The binder covers a broad, largely helical face of its target, a HEAT repeat domain-containing protein from Bacteroidota. On this face, tyrosines and charged side chains lie alongside nonpolar ones. The binder is an 80-residue minibinder with three helices. All structures and binding effects described here come from computation, and none has been measured.

Target sequence: MGFYDLNKADRILLVEKITQEITNDLTSIETENIIKHFSDEDTYIRKTGYLAIGKIFYSKPELQKTILSTLKNLLNSNSEKVRQTTVNAAGEIGKFHFEKVQAFFDTGLFDDHHSVRNAVIGSVKKMGEKNSIPVLAWAKTYLKHPEKKFVVRSAMALNYEVVRILKTSCLY

Starting binder sequence: SGLSEEEIMRRLIAFAKREYRRIAPRVRRSVRERRGDESDDAHEDEINEDLFNRLRRRLSKLGVSEPKISIILVFVALMV

Here is the predicted structure of the unmutated complex.
Amino acid sequence: MGFYDLNKADRILLVEKITQEITNDLTSIETENIIKHFSDEDTYIRKTGYLAIGKIFYSKPELQKTILSTLKNLLNSNSEKVRQTTVNAAGEIGKFHFEKVQAFFDTGLFDDHHSVRNAVIGSVKKMGEKNSIPVLAWAKTYLKHPEKKFVVRSAMALNYEVVRILKTSCLY
Amino acid sequence: SGLSEEEIMRRLIAFAKREYRRIAPRVRRSVRERRGDESDDAHEDEINEDLFNRLRRRLSKLGVSEPKISIILVFVALMV
Repeated sequence: MGFYDLNKADRILLVEKITQEITNDLTSIETENIIKHFSDEDTYIRKTGYLAIGKIFYSKPELQKTILSTLKNLLNSNSEKVRQTTVNAAGEIGKFHFEKVQAFFDTGLFDDHHSVRNAVIGSVKKMGEKNSIPVLAWAKTYLKHPEKKFVVRSAMALNYEVVRILKTSCLY
Repeated sequence: SGLSEEEIMRRLIAFAKREYRRIAPRVRRSVRERRGDESDDAHEDEINEDLFNRLRRRLSKLGVSEPKISIILVFVALMV
């Protein structure tokens, strides 16, 4: 049964249940429920999981180190859903403390799976809407990366192809 | 001769904004809207995923490889 197959009251109860299960895992240094929710086939269950991490991080300061350690391990999961959700959880933390989670985006930006890379890009968008200064500074470090310095210039040097494609794919 | 690097990035950002405006209503409809969905943000991840995959495909067809695509999309995302 999908998340939005529930009525509003049952959705609220499920969010509370998932949040409590994740809190219990963090308190007991377990990962079973975190992994279960982070790998759920329903995207809204995965979203509930990564939002719960953000809530717990800021409401329970004593769990912050455990959260960061747990997420660090989960970024090495064989499941792209778990890695994707881990990046999104780091993005929730990074809305107000980008410095604590920057490394997750350094890793996830080059993940083998496009969904994890997209989670980095989506988290950049969300964090930038809150405070773009630290995120933009981080992004600019990739313009000076020795092997990637030409990446941005090469994309821009294809200007006539990009403009032509945009004109034929968009309104005149 | 040709567009400056700034103008190219501006046009890519404008294209991404137009694609976002086109995609967002379709994603919301395709989820089969439930009564009581209170937030446009409920579908944000799905909308972003669709947008970024479309942009990836376009950049890939232009011969841009993945390390470069992901970095370009980071800057597009900060500007959209």

Each variant is compared with the template, the best design so far, and its substitutions are kept only if it becomes the new template.

What does Glu5Asp do in the binder's first helix, where Glu5 has no lasting contact with the target? The variant ranks about the same, and the template stays. Asp5 makes no lasting contact either, so shortening this acid probably matters little in this pose.

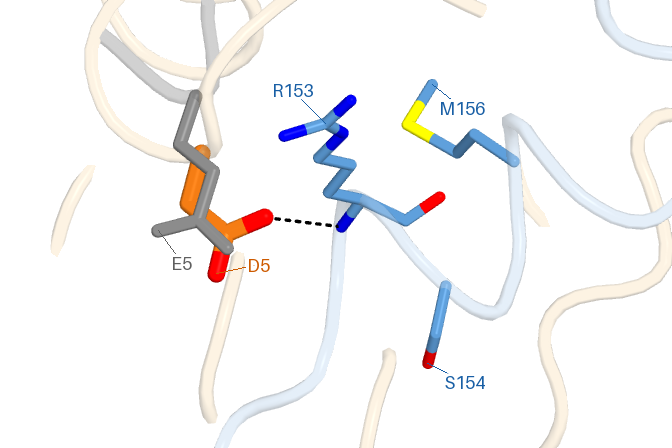
Glu5Asp near target Arg153, Ser154 and Met156, with the old side chain gray, the new one orange and target residues blue. Only one of the repeated predictions is pictured each time, with dashes for its possible hydrogen bonds; the text follows the consensus of the predictions, so the two can differ.

What happens with Glu66Ala and Lys68Arg in the third helix, where Glu66 forms a salt bridge with target Arg117 and Lys68 grazes target Val151 and Ser154? Predicted affinity is essentially unchanged, and neither is kept. Ala66 gives up the bridge, while Arg68 only brushes the target around Lys148 to Ser154. The bridge may be dispensable, though the paired substitution could mask a cost.

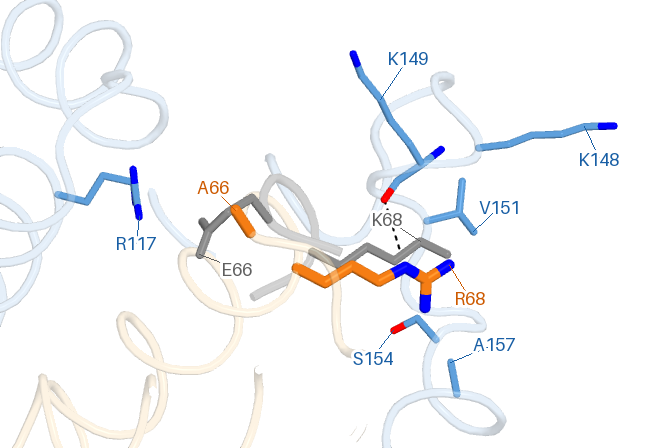
Glu66Ala and Lys68Arg with target Arg117, Lys148, Lys149, Val151 and Ser154.

How does Leu78Glu fare, given that Leu78 in the third helix nestles against target Val124, Val135 and Leu136? It comes out ahead in the prediction and becomes the template. Of those partners, Glu78 keeps only Leu136. The binder shifts, gaining a salt bridge from Glu44 to target Lys125 and a hydrogen bond from Arg18 to target Ser169. An acid is an odd match for a nonpolar patch, so the benefit may come from the new pose.

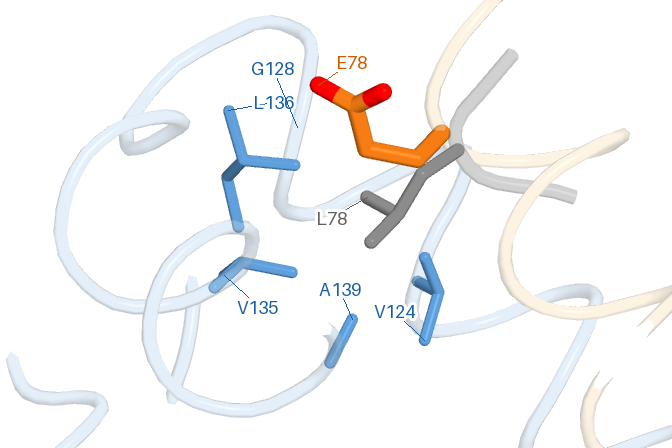
Leu78Glu with target Val124, Val135 and Leu136.

Does Arg35Met matter at a first-helix position that only skims target Tyr44? The ranking is about level, so Arg35 remains. Met35 lies against the tyrosine, as a flexible nonpolar chain can, but the binder's Arg18 loses its hydrogen bond, and the changes may offset each other.

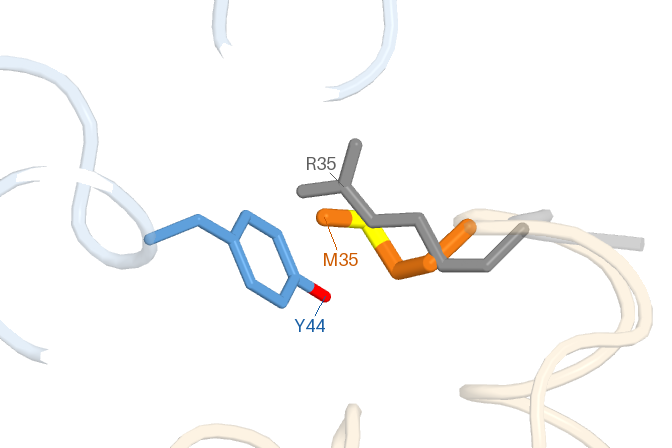
Arg35Met beside target Tyr44.

What about Glu38Gln, in a binder loop where Glu38 rests on target Tyr4 and forms a salt bridge with target Arg11? The variant is predicted to bind about as well and is not kept. Neutral Gln38 loses the bridge and only grazes Tyr4, suggesting that these contacts contribute little.

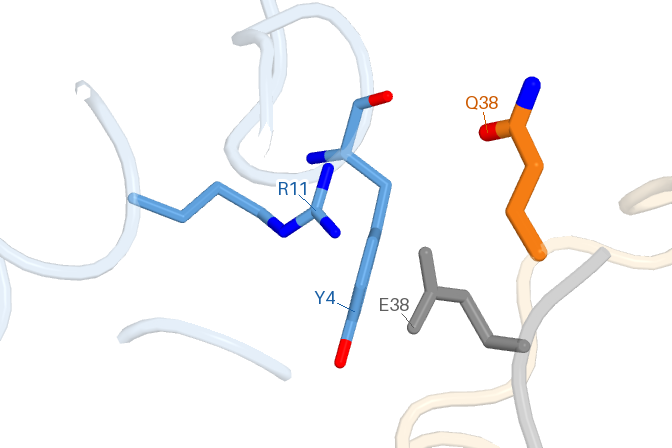
Glu38Gln with target Tyr4 and Arg11.

What follows from pairing Phe15Leu with Glu49Val, when Phe15 leans on target Ile165 and Glu49, in the second helix, hydrogen-bonds to target Ser115 and Asn118? Predicted affinity decreases sharply, and the template stands. The variant cannot be placed reliably on the target, so its contacts are unknown. Valine cannot make glutamate's side-chain hydrogen bonds, and leucine offers less surface than phenylalanine. Either loss could be responsible.

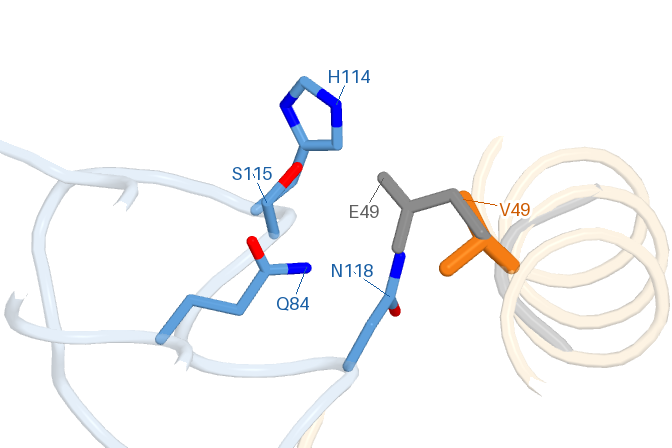
Glu49Val, laid onto the earlier design's pose, with target Gln84, His114, Ser115 and Asn118.

What is the effect of Glu66Asp, which shortens the acid paired with target Arg117? The variant ranks much as the template does, and Glu66 stays. Asp66 hardly reaches the arginine, and the salt bridge disappears. Together with the earlier alanine, this suggests that the bridge is optional.

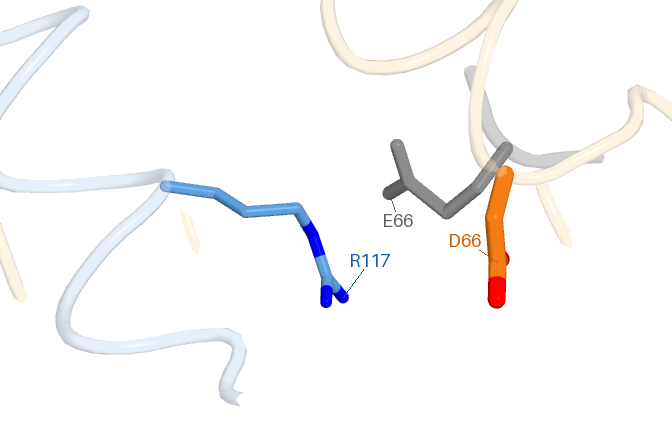
Glu66Asp beside target Arg117.

How does Asn48Trp play out in the second helix, where Asn48 lightly contacts target Gly122 and Lys125? It comes out behind in the prediction and is dropped. Trp48 lies against Lys125, and the binder's Phe52 gains contacts, but its Asp45 no longer rests against target Tyr50. The bulky ring may disturb how the helix sits, although the contacts give no clear explanation.

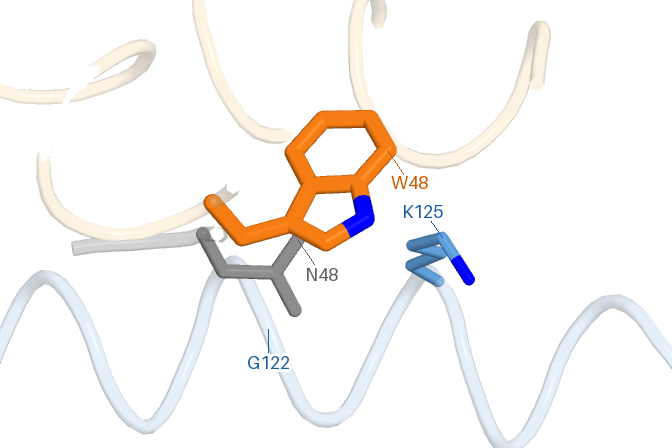
Asn48Trp with target Gly122 and Lys125.

What do Arg56Tyr and Phe75Trp do together, given that Arg56 hydrogen-bonds to target Asn118 near the like-charged Arg117, and Phe75 sits against target Ala139, Lys140 and Leu143? The variant is predicted to bind far worse, so both are discarded. Tyr56 loses the hydrogen bond, while Trp75 keeps the old contacts and adds target Leu136. The binder's Glu44 also loses its salt bridge to target Lys125. The missing bonds or the larger ring could outweigh any relief of charge repulsion, but the two substitutions cannot be judged separately.

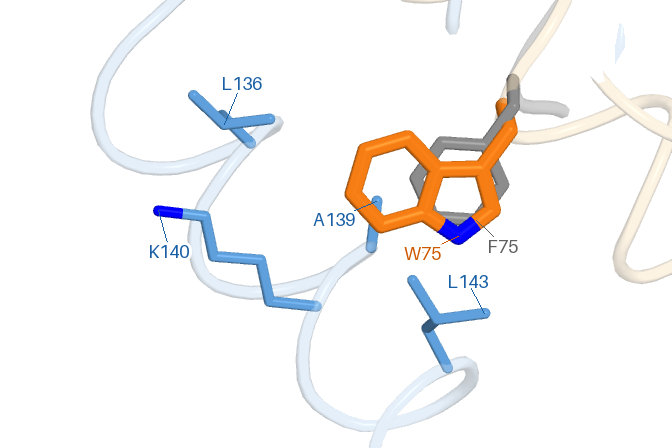
Phe75Trp with target Leu136, Ala139, Lys140 and Leu143.

What comes of Asp45Leu with Leu62Trp, where Asp45 hydrogen-bonds to target Tyr50 and pairs with target Lys126, and Leu62 touches target Glu161 and Ile165? This variant ranks far worse and is set aside. Leu45 lies against target Tyr44 and Lys47 instead, and Trp62 finds no stable partner. The pose shifts, and the binder's Arg11, Phe15 and Arg18 all lose contacts. Removing a polar anchor or adding bulk at position 62 could have displaced the binder.

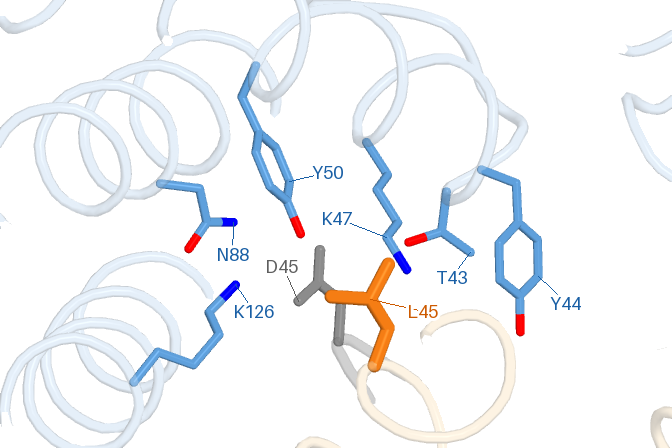
Asp45Leu with target Tyr44, Lys47, Tyr50 and Lys126.

How do Met9Phe and Pro67Phe compare with the template, whose Met9 touches target Leu143 and whose Pro67 touches target Phe110 and Phe150? Predicted affinity holds roughly steady, and neither is adopted. Phe9 still meets Leu143, while Phe67 keeps Phe110 and trades Phe150 for target Val151. The rings seem to replace one set of nonpolar contacts with a comparable one.

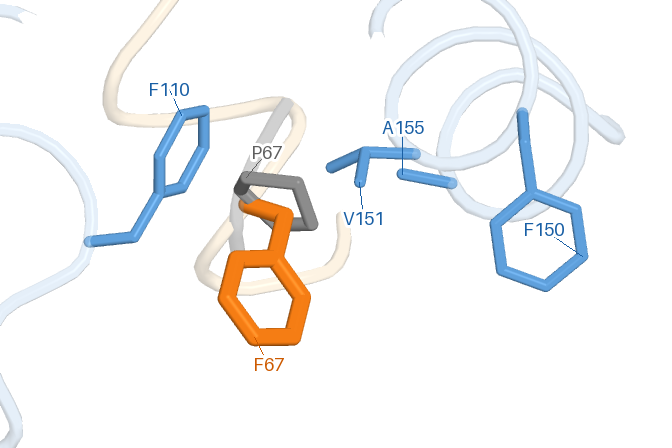
Pro67Phe with target Phe110, Phe150 and Val151.

What happens when Glu6His accompanies Glu78Ile, with Glu6 just brushing target Leu143 and Glu78 lying against target Leu136? Predicted affinity decreases, so the template is retained. His6 has no lasting contact, while Ile78 reaches target Val124, Val135 and Leu136. The pose shifts, however, and the binder's Phe15 and Arg18 lose their partners. Those losses may outweigh the extra nonpolar contact, and either substitution could have caused them.

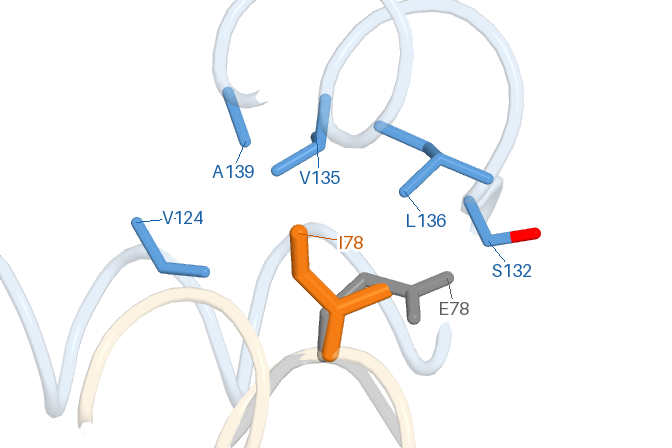
Glu78Ile with target Val124, Val135 and Leu136.

What of Glu5Asp combined with Ser70Asp, now that Glu5 lies against target Pro146 near Glu147, and Ser70 touches target Leu109 and hydrogen-bonds to target Arg117? The pair comes out far behind in the prediction and is not kept. Both aspartates form salt bridges, Asp5 with target Arg153 and Asp70 with Arg117. Yet position 70 loses Leu109, and the binder's Pro67 loses target Phe110. A charge beside these nonpolar residues is the likelier culprit, since Glu5Asp alone was neutral, although that was on an earlier template.

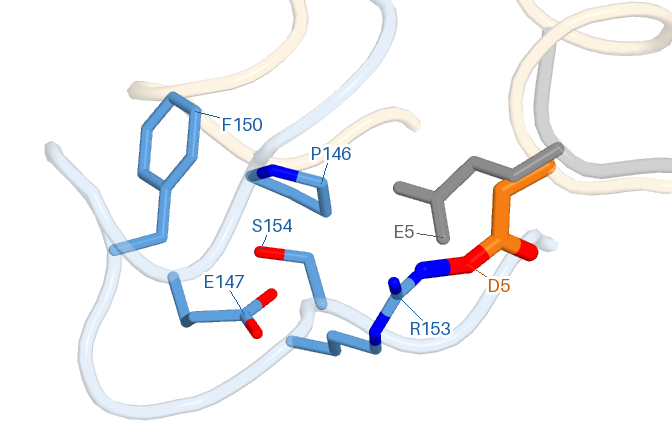
Glu5Asp with target Pro146, Glu147, Phe150 and Arg153.

How do Arg26Glu and Glu44Ser fare, when Arg26 has no regular target partner and Glu44 pairs with target Lys125, touches Lys126 and sits near the like-charged Glu129? The variant is predicted to bind better and becomes the template, carrying both forward. Glu26 also stays clear of the target, while Ser44 hydrogen-bonds to target Lys47. The salt bridges from binder positions 44 and 45 are lost. A small neutral side chain may help by avoiding repulsion from Glu129, but an indirect contribution from Glu26 remains possible.

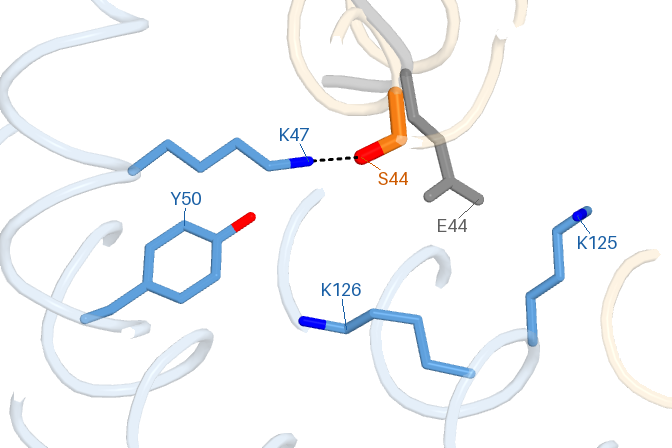
Glu44Ser with target Lys47, Tyr50, Lys125 and Lys126.

Does Ala42Val make a difference early in the second helix, where Ala42 lightly contacts target Tyr4, Tyr44 and Lys47? It comes out about even in the prediction, and Ala42 stays. Val42 rests against Tyr4 and makes a backbone hydrogen bond with Lys47. There appears to be room for the larger side chain but little reward.

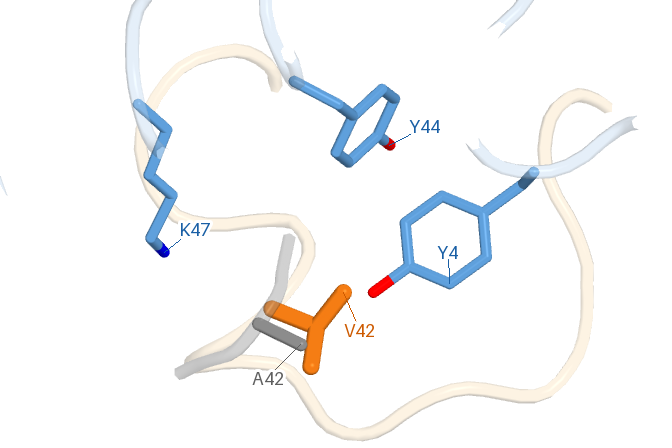
Ala42Val with target Tyr4, Tyr44 and Lys47.

What results from Asp41Glu with Glu78Leu, where the loop residue Asp41 has a backbone hydrogen bond with target Lys47, and Glu78 now touches target Val124 and Leu136? Predicted affinity increases, and this variant becomes the template. The longer Glu41 keeps the hydrogen bond and adds a salt bridge to Lys47, while the restored Leu78 adds target Val135. Both look chemically suitable, but neither can take sole credit. Since replacing Leu78 helped earlier, its value may depend on the pose and on the other substitutions.

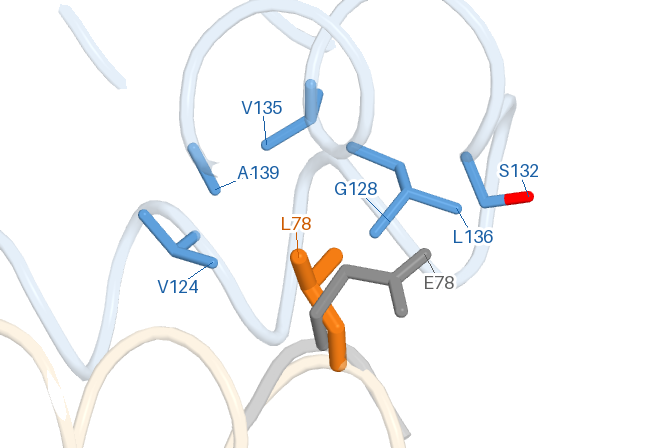
Glu78Leu with target Val124, Val135, Leu136 and Ala139.

What do the loop substitutions Glu38Leu and Val64Ile change, with Glu38 resting on target Tyr4 and Val64 lacking a consistent target contact? The variant ranks about the same, and neither is carried forward. Leu38 keeps the Tyr4 contact, and Ile64 only grazes target Leu158. As with glutamine earlier, position 38 seems not to need its charge.

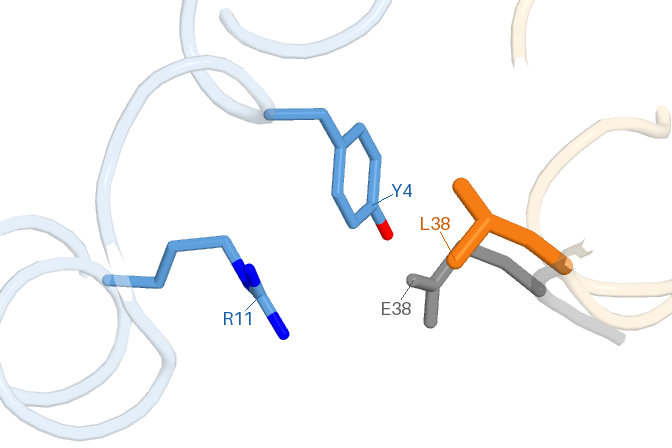
Glu38Leu with target Tyr4 and Arg11.

The best design overall is the template that gained Asp41Glu and Glu78Leu. It ranks far better than the starting binder, and its interface is predicted with confidence. It differs from the start by Arg26Glu, Asp41Glu and Glu44Ser, since position 78 has returned to leucine.

Final binder sequence: SGLSEEEIMRRLIAFAKREYRRIAPEVRRSVRERRGDESDEAHSDEINEDLFNRLRRRLSKLGVSEPKISIILVFVALMV

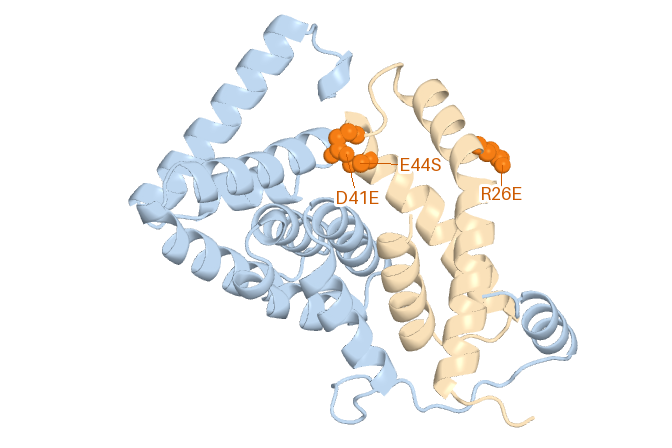
The whole final complex, with the target pale blue, the binder pale orange and the side chains that differ from the start as orange spheres.

Against this target, the predictions favor a mostly polar second helix alongside a mostly nonpolar third. On the polar side, the binder's Glu41 and Ser44 engage target Lys47, His43 and Asp45 hydrogen-bond to target Tyr44 and Tyr50, and Glu49, Asn53 and Arg56 converge on target Asn118. A long acid at 41 and a small polar side chain at 44 are favored, though each arrived with another substitution.

On the nonpolar side, the binder's Phe52, Leu73 and Ala77 cover target Ile121, while Val74, Phe75 and Leu78 cover target Leu109, Val124, Val135, Leu136 and Leu143. Most of these positions were never varied, so their role is inferred from the model. Leucine suits position 78 in the final pose, although glutamate was favored in an earlier setting.

The predictions argue against tryptophan at binder position 48. Less certainly, because the substitutions came in pairs, they argue against nonpolar or aromatic replacements at 45, 49 and 56, an acid at 70, a smaller side chain at 15, and tryptophan at 62 or 75. Binder positions 35, 38, 42 and 66 tolerate the changes tried. An added salt bridge or nonpolar contact is not enough by itself, and appears to help only when the rest of the interface stays well seated.